# Fitting a minibinder to an archaeal HTH-type transcriptional regulator

This site on an archaeal helix-turn-helix (HTH) transcriptional regulator poses a problem of mixed chemistry. Its helices expose methionine, leucine and isoleucine alongside charged side chains, so a binder must cover oily surface without stranding polar groups away from water.

Target sequence: MDKMDEKVAISRHIIEACVRAANAKGWKDAAGVLHGTLFLTCEPMSLDELSQETGYSKTTVRLNMNILSDLGLVRRVLVPKDRRFHYIIETNSVSMRSAMMANMQIEIKNMLAALDCTEKYIDQSSAMSESDREKVRQRINEIRRFYDQENRLLGLIGGYSTDDLIDILKRASA

Starting 63-residue binder: SRIIKELIGFLAAQIAMELTKRGELTLEEFLEIGEKIEKEVPSEWITSFVINATAELYKERNS

Predicted complex (target, then binder):
Amino acid sequence: MDKMDEKVAISRHIIEACVRAANAKGWKDAAGVLHGTLFLTCEPMSLDELSQETGYSKTTVRLNMNILSDLGLVRRVLVPKDRRFHYIIETNSVSMRSAMMANMQIEIKNMLAALDCTEKYIDQSSAMSESDREKVRQRINEIRRFYDQENRLLGLIGGYSTDDLIDILKRASA
Amino acid sequence: SRIIKELIGFLAAQIAMELTKRGELTLEEFLEIGEKIEKEVPSEWITSFVINATAELYKERNS
């Protein structure tokens, strides 16, 4: 395989991996394509440049750059003598881990809030028997316990660096 | 759950990168572990981390 064919193959692999990851979150292909494009360019890109490179509308690019930035996967930067924000891949692994964990905490909070809302609806419903209401309440409590445990795990892990975790695991296995 | 899978997958990738930097894994072993994690746990954070780590490990080998 010559160098041009290998570069095209590597580019396709990165784009496909980013698209698979985006689709797993229920997002459209655009999030993954834009994410992968930023990896391939290795330099800051404006919304206009991303739109031109990918063929997505500027509105689609803006929406997905906001999503990726909120997840901590990209950073907005200013480039000298250009008032437009440019976007670049987040490369600091501590920052990425913190952003990932913060987003997981938000997701848990949202799920717990949805369970609270569902419970209020069940308690107020006149269409449900008391037997059915209790069954649903038990299921809600099981799900709530699960998310509470996940939140506790996040709290514990957040207190340790990767080096700390390796040392703990090696000590436990000895 | 998906949250736990992503957390464990990301931590496993971080640990694999650190072990590779310490010389306890080869770069080739790191790549195999990363690919396996990505297939089992599709995640933007895991994919982004593995790509970044691969680039960093290549740079360190060649410096």

All structures and outcomes here are computed, not measured. Each trial modifies the best design so far and is compared with it. Substituted residues belong to the binder, and the partners they touch belong to the target.

## Trial 1

Glu18 touches the target's Ile166 near the like-charged Asp163, while Glu24 forms a salt bridge with Lys170. Is Glu18Ser + Glu24Arg likely to strengthen binding?

Result: No, it probably weakens it. Ser18 hydrogen-bonds to Asp163, but Arg24 finds no lasting partner. Losing the salt bridge and some Ile166 packing may outweigh the new bond.

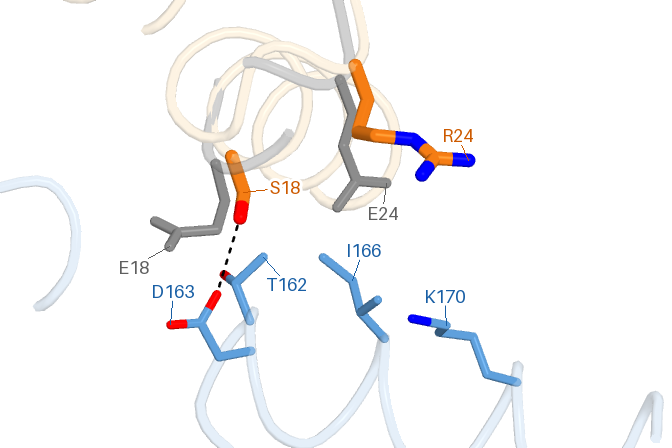
Glu18Ser + Glu24Arg near Asp163, Ile166 and Lys170, with old side chains gray, new ones orange and target residues blue. Only one of the repeated predictions is pictured each time, with dashes for its possible hydrogen bonds; only those that persist from model to model count as bonds in the text.

## Trial 2

Trp45 hydrogen-bonds to the target's Leu71 backbone and lies against Leu71, Leu73, Met100 and Asn103; Arg61 has no regular partner. Is Trp45Tyr + Arg61Glu predicted to bind worse?

Result: No, comparably. Tyr45 keeps Leu71 and Met100 and hydrogen-bonds to Asn103, while Glu61 stays unengaged. Either polar aromatic ring seems acceptable.

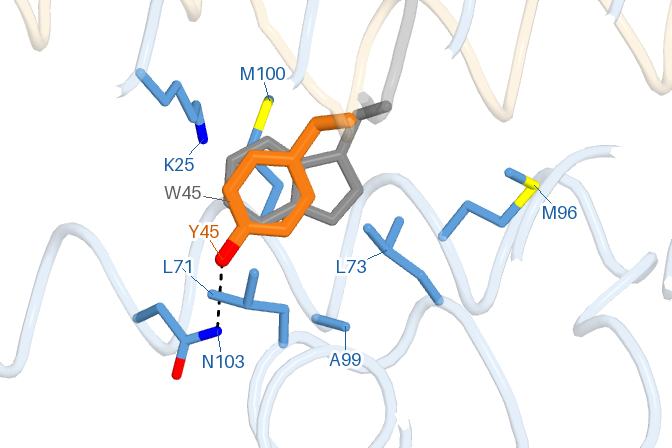
Trp45Tyr among Leu71, Leu73, Met100 and Asn103.

## Trial 3

Ile51 rests on the target's Ile14 and Phe39. Does Ile51Leu give the target a stronger predicted partner?

Result: No, an equivalent one. Leucine reaches both residues, suggesting that this oily patch tolerates either branching pattern.

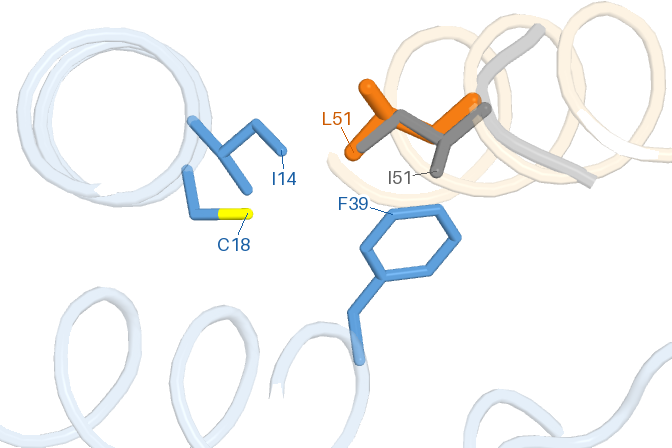
Ile51Leu beside Ile14 and Phe39.

## Trial 4

Gln14 grazes the target's Ser93, Arg97 and Thr162, and Ser48 sits against Phe39. Is Gln14Ala + Ser48Arg likely to strengthen binding?

Result: No, predicted binding is far weaker, with no reliable placement of the binder. Arginine may be too large for serine's space, though trimming Gln14 could also contribute.

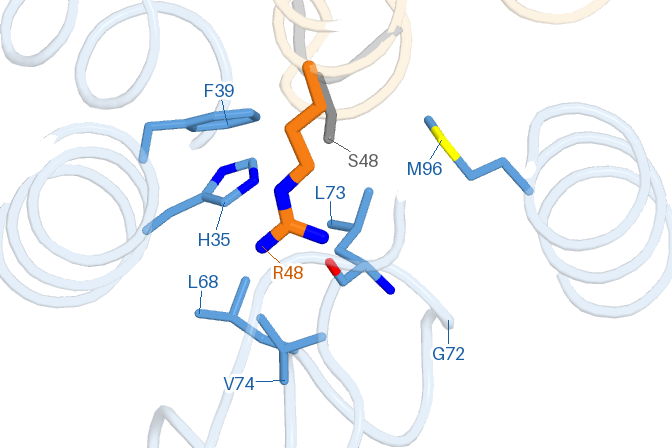
Ser48Arg, overlaid on the earlier pose, near His35, Phe39 and Met96.

## Trial 5

Trp45 occupies the target's Leu71–Met100 pocket. Asn52 touches Phe39 and Thr91 and hydrogen-bonds to the Glu90 backbone. Is Trp45Tyr + Asn52Thr predicted to bind worse?

Result: No, better, and both substitutions carry forward. Tyr45 hydrogen-bonds to both the Leu71 backbone and Asn103, while Thr52 meets Thr91 and Met96. Threonine's methyl group may suit the methionine, but neither substitution is tested alone.

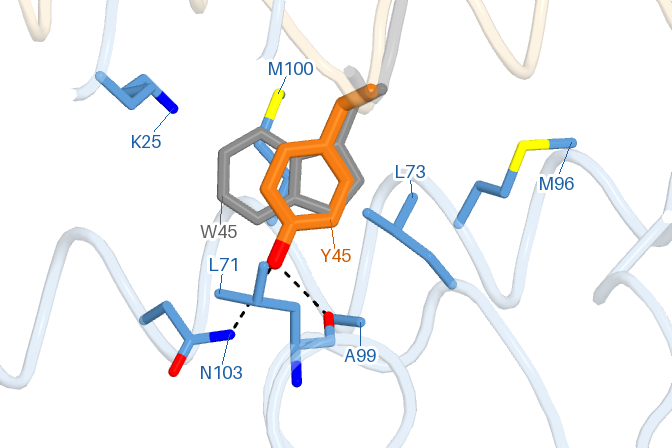
Trp45Tyr with Leu71, Ala99, Met100 and Asn103.

## Trial 6

Arg22 pairs with the target's Asp163 and leans on Ile166, close to Lys170. Phe49 covers Ser93 and Met96. Does Arg22Ser + Phe49Asp make a stronger predicted partner?

Result: No, a much weaker one, for which no dependable pose emerges. Removing a salt bridge and putting charge against methionine are both plausible causes.

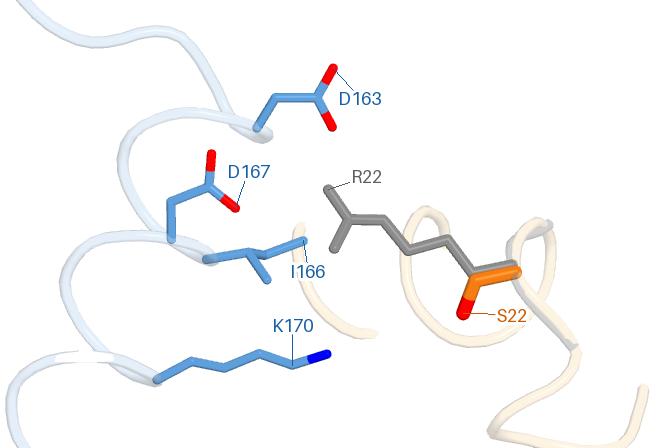
Arg22Ser, superimposed on the earlier pose, near Asp163, Ile166 and Lys170.

## Trial 7

Glu44, at the start of helix 3, touches the target's Ala21 and Leu73 and forms a salt bridge with Lys25. Is Glu44Pro likely to strengthen binding?

Result: Yes, likely, and it is kept. Pro44 gives up the salt bridge but nestles among Ala21, Lys25, Trp27 and Leu73. Its nonpolar ring probably suits this pocket, and proline fits well in a helix's first turn.

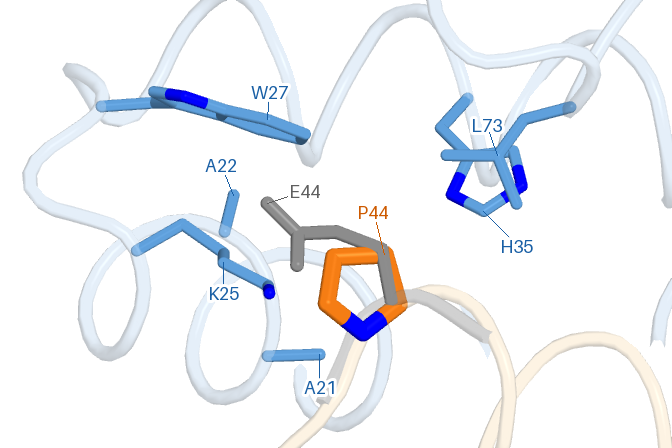
Glu44Pro among Ala21, Lys25, Trp27 and Leu73.

## Trial 8

Tyr45 hydrogen-bonds to the target's Leu71 and Asn103; Thr52 touches Thr91 and Met96. Is the reversion Tyr45Trp + Thr52Asn predicted to bind worse?

Result: No, about equally, so Tyr45 and Thr52 stay. Trp45 keeps the Leu71 bond, and Asn52 regains its bond to Glu90. The contacts do not explain why the earlier advantage fades with Pro44 present.

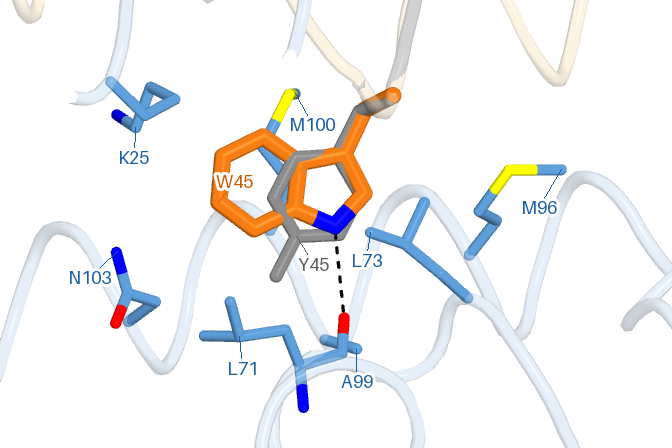
Tyr45Trp beside Lys25, Leu71, Leu73 and Met100.

## Trial 9

Leu11 lies against the target's Arg97 and Ile157. Does Leu11Met make a stronger predicted partner?

Result: No, an equivalent one, so leucine stays. Methionine also reaches Leu165, but its greater flexibility may offset that gain.

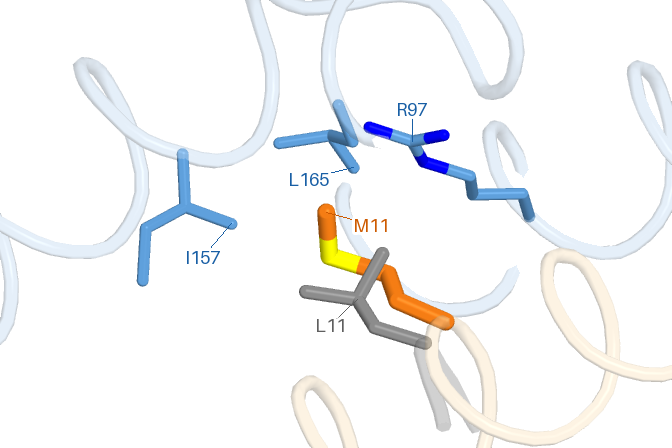
Leu11Met with Arg97, Ile157 and Leu165.

## Trial 10

Arg2 pairs with the target's Glu107 but sits near the positive Lys25. Phe49 touches Ser93 and Met96. Is Arg2Tyr + Phe49Ile likely to strengthen binding?

Result: Yes, likely, and both carry forward. Tyr2 rests on Lys25, Ile49 keeps Ser93, and the binder's Gln14 gains a hydrogen bond to Thr162. Replacing charge repulsion with packing may help, though the substitutions' shares are unresolved.

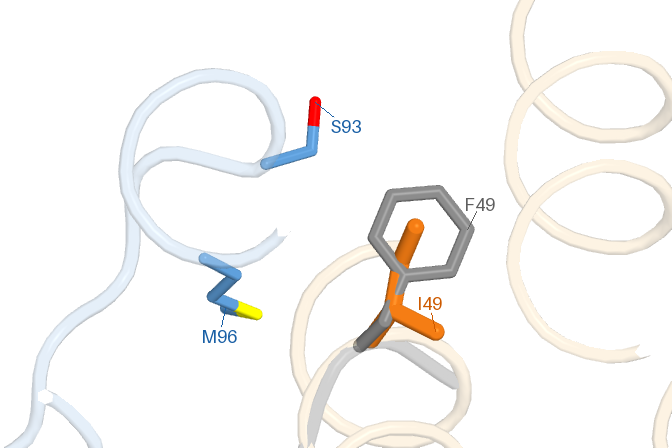
Phe49Ile beside Ser93 and Met96.

## Trial 11

Glu6 pairs with the target's Lys25 and touches Met100 and Met104. Phe10 spans Met96, Arg97 and Met100. Is Glu6Asp + Phe10Leu predicted to bind worse?

Result: Yes, far worse. The salt bridge survives, but Asp6 loses Met104 and Leu10 loses Met96. The smaller side chains probably leave this methionine-rich surface underfilled.

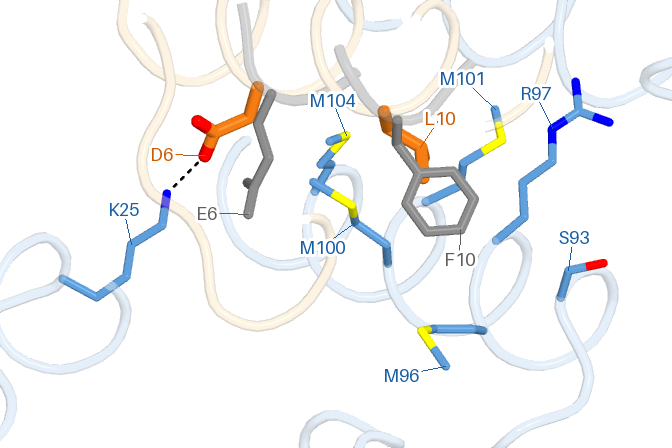
Glu6Asp + Phe10Leu near Lys25, Met96, Met100 and Met104.

## Trial 12

Thr47 touches the target's Ala17 and Cys18. Does Thr47Val make a stronger predicted partner?

Result: No, a comparable one, so threonine stays. The similarly shaped valine keeps both contacts and adds Ala21, suggesting that the hydroxyl is dispensable.

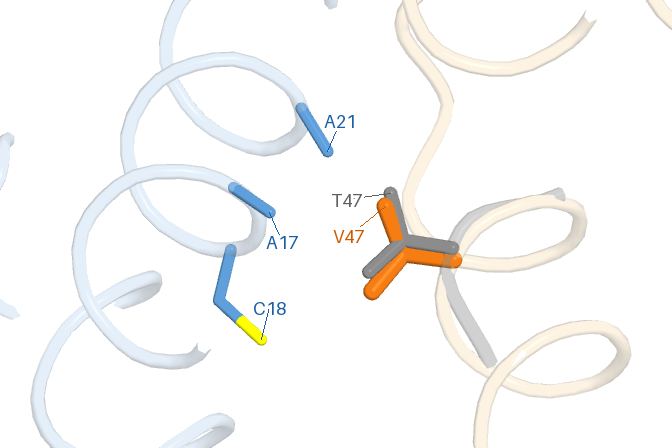
Thr47Val against Ala17, Cys18 and Ala21.

## Trial 13

Gln14 now hydrogen-bonds to the target's Ser93 and Thr162. Is Gln14Tyr likely to strengthen binding?

Result: No, it probably weakens it greatly. Tyr14 keeps the Thr162 bond but loses the one to Ser93, and the binder's Tyr2, Leu7 and Leu11 each lose a contact. The bulky ring may unseat helix 1.

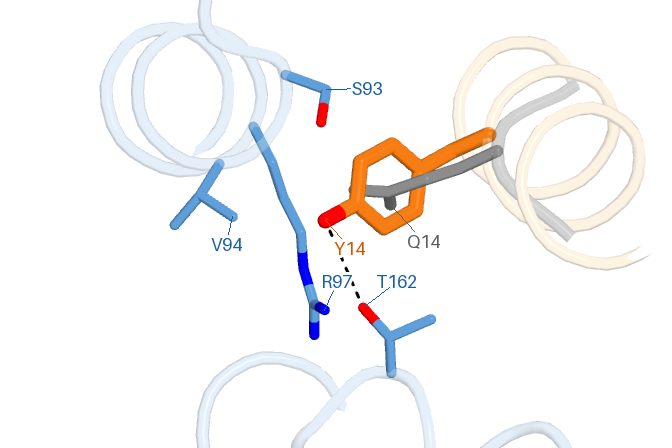
Gln14Tyr among Ser93, Arg97 and Thr162.

## Trial 14

Ser1 touches the target's Phe146 and hydrogen-bonds to Glu150, while Ile49 rests on Ser93. Is Ser1Met + Ile49Ser predicted to bind worse?

Result: Yes, much worse. Met1 keeps Phe146 without the hydrogen bond, and Ser49 only brushes Met96. Losing either that bond or the nonpolar bulk at 49 could be responsible.

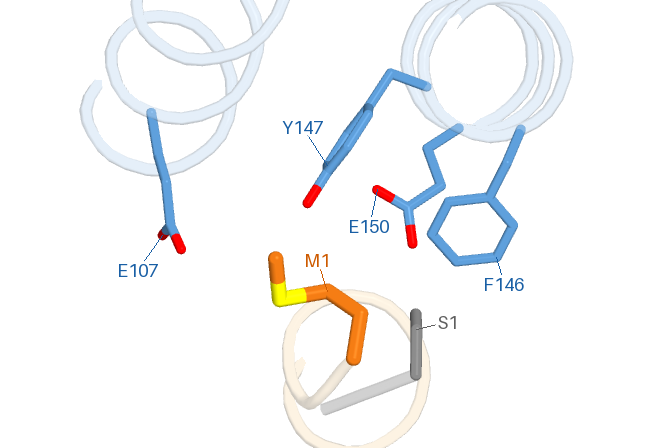
Ser1Met near Phe146 and Glu150.

## Trial 15

Glu24 pairs with the target's Lys170, and Tyr45 bridges Leu71 and Asn103. Does Glu24Arg + Tyr45Arg make a stronger predicted partner?

Result: No, a far weaker one. Arg24 faces a like charge, while Arg45 touches only Leu73 and Met100, losing both hydrogen bonds. Repulsion and charge in a largely oily pocket may both hurt.

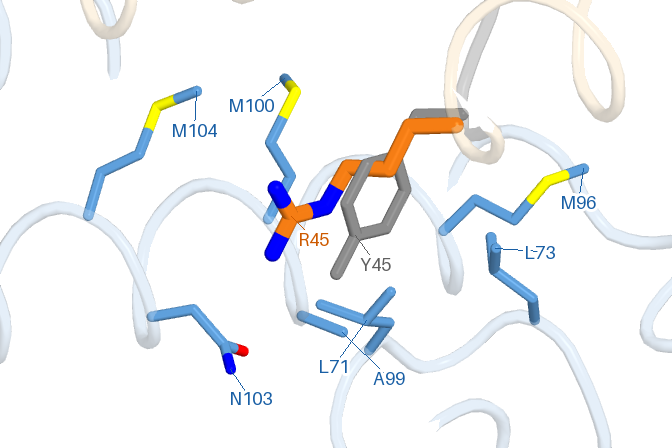
Tyr45Arg among Leu71, Leu73, Met100 and Asn103.

## Trial 16

Glu6 pairs with the target's Lys25; Leu7 sits among Met101, Met104, Leu153 and Leu154. Is Glu6Leu + Leu7Asp likely to strengthen binding?

Result: No, a large loss is predicted. Leu6 keeps its methionine contacts but cannot form the salt bridge. Asp7 pairs with Arg97, retaining only Leu154 from its hydrophobic cluster. The new ion pair probably cannot repay these losses.

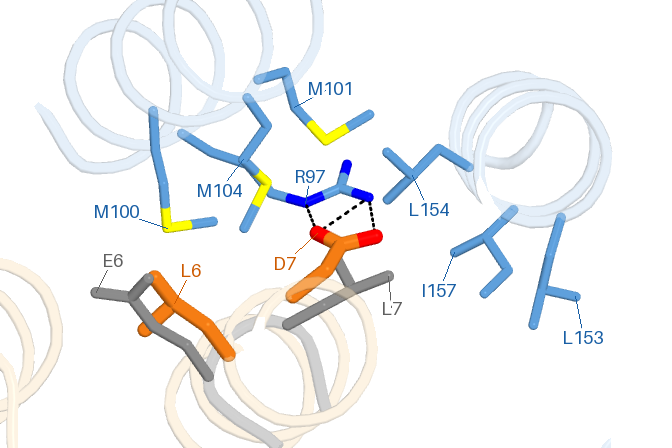
Glu6Leu + Leu7Asp near Arg97, Met101, Met104 and Leu154.

## Trial 17

Tyr2 lies on the target's Lys25, and Arg22 engages Asp163 and Ile166. Is Tyr2Arg + Arg22Phe predicted to bind worse?

Result: Yes, worse. Arg2 recovers its Glu107 salt bridge but again approaches Lys25, while Phe22 merely skims Asp163 and Ile166. Renewed repulsion, the lost Asp163 pairing or both may explain it.

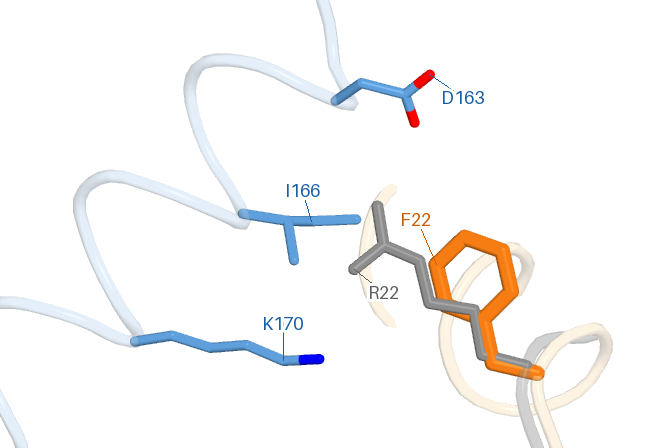
Arg22Phe beside Asp163, Ile166 and Lys170.

## Trial 18

Ile15 touches the target's Ile166, and Thr52 touches Thr91 and Met96. Does Ile15Leu + Thr52Asp make a stronger predicted partner?

Result: No, a much weaker one. Leu15 keeps Ile166, whereas Asp52 loses Met96. Since neutral asparagine is tolerated at 52, a negative charge near Glu90 is the likelier cause, though Leu15 may contribute.

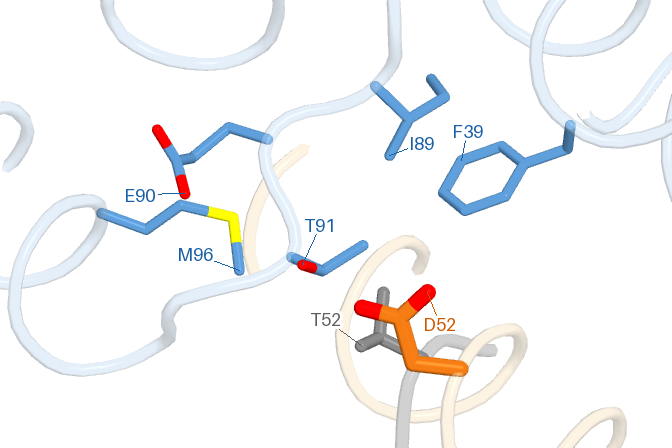
Thr52Asp near Glu90, Thr91 and Met96.

## Trial 19

Gln14 bonds to the target's Ser93 and Thr162, and Ile51 rests on Phe39. Is Gln14Arg + Ile51Met likely to strengthen binding?

Result: No, it probably weakens it sharply. Met51 touches Ile14 and Phe39, but Arg14 loses the Ser93 bond and sits near the positive Arg97. As with Tyr14, the binder's Leu7 and Leu11 lose contacts, hinting again at crowding.

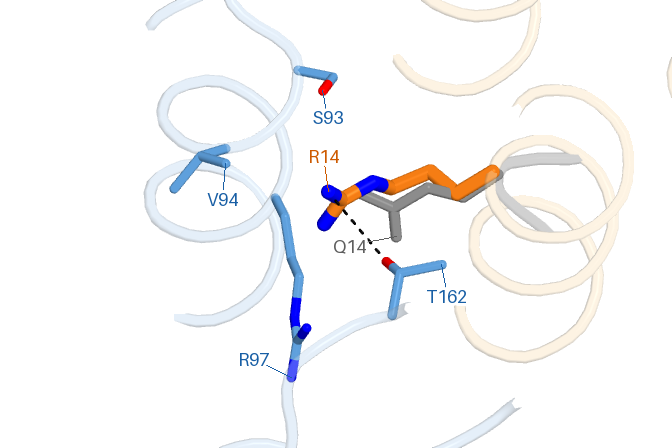
Gln14Arg among Ser93, Arg97 and Thr162.

## The resulting design

The overall best comes from trial 10 and carries Arg2Tyr + Glu44Pro + Trp45Tyr + Phe49Ile + Asn52Thr. Its interface is confidently modelled, and its predicted binding is far better than the starting design's.

Final sequence: SYIIKELIGFLAAQIAMELTKRGELTLEEFLEIGEKIEKEVPSPYITSIVITATAELYKERNS

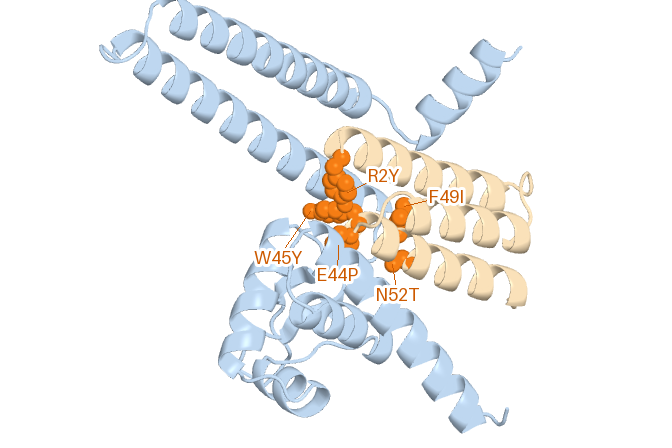
The final complex, with the target pale blue, the binder pale orange and the changed side chains as orange spheres.

## What this target wants

On the binder's helix 1, the predictions favor hydrophobic Leu7, Phe10 and leucine or methionine at 11, covering the target's methionines and neighboring nonpolar residues. Gln14 supplies hydrogen bonds where tyrosine appears too bulky. The best design also has Tyr2 against Lys25, Ser1 bonded to Glu150, and salt bridges from Glu6, Arg22 and Glu24 to the target's Lys25, Asp163 and Lys170.

On helix 3, they favor proline at 44, tyrosine or tryptophan at 45, threonine or valine at 47, a small residue at 48, nonpolar bulk at 49, isoleucine or leucine at 51, and neutral threonine or asparagine at 52.

They disfavor charge at binder positions 7, 45, 48, 49 and 52, arginine at 14 or 24, and shrinking 6 and 10 together. These warnings come from paired substitutions, so each position's individual cost remains uncertain.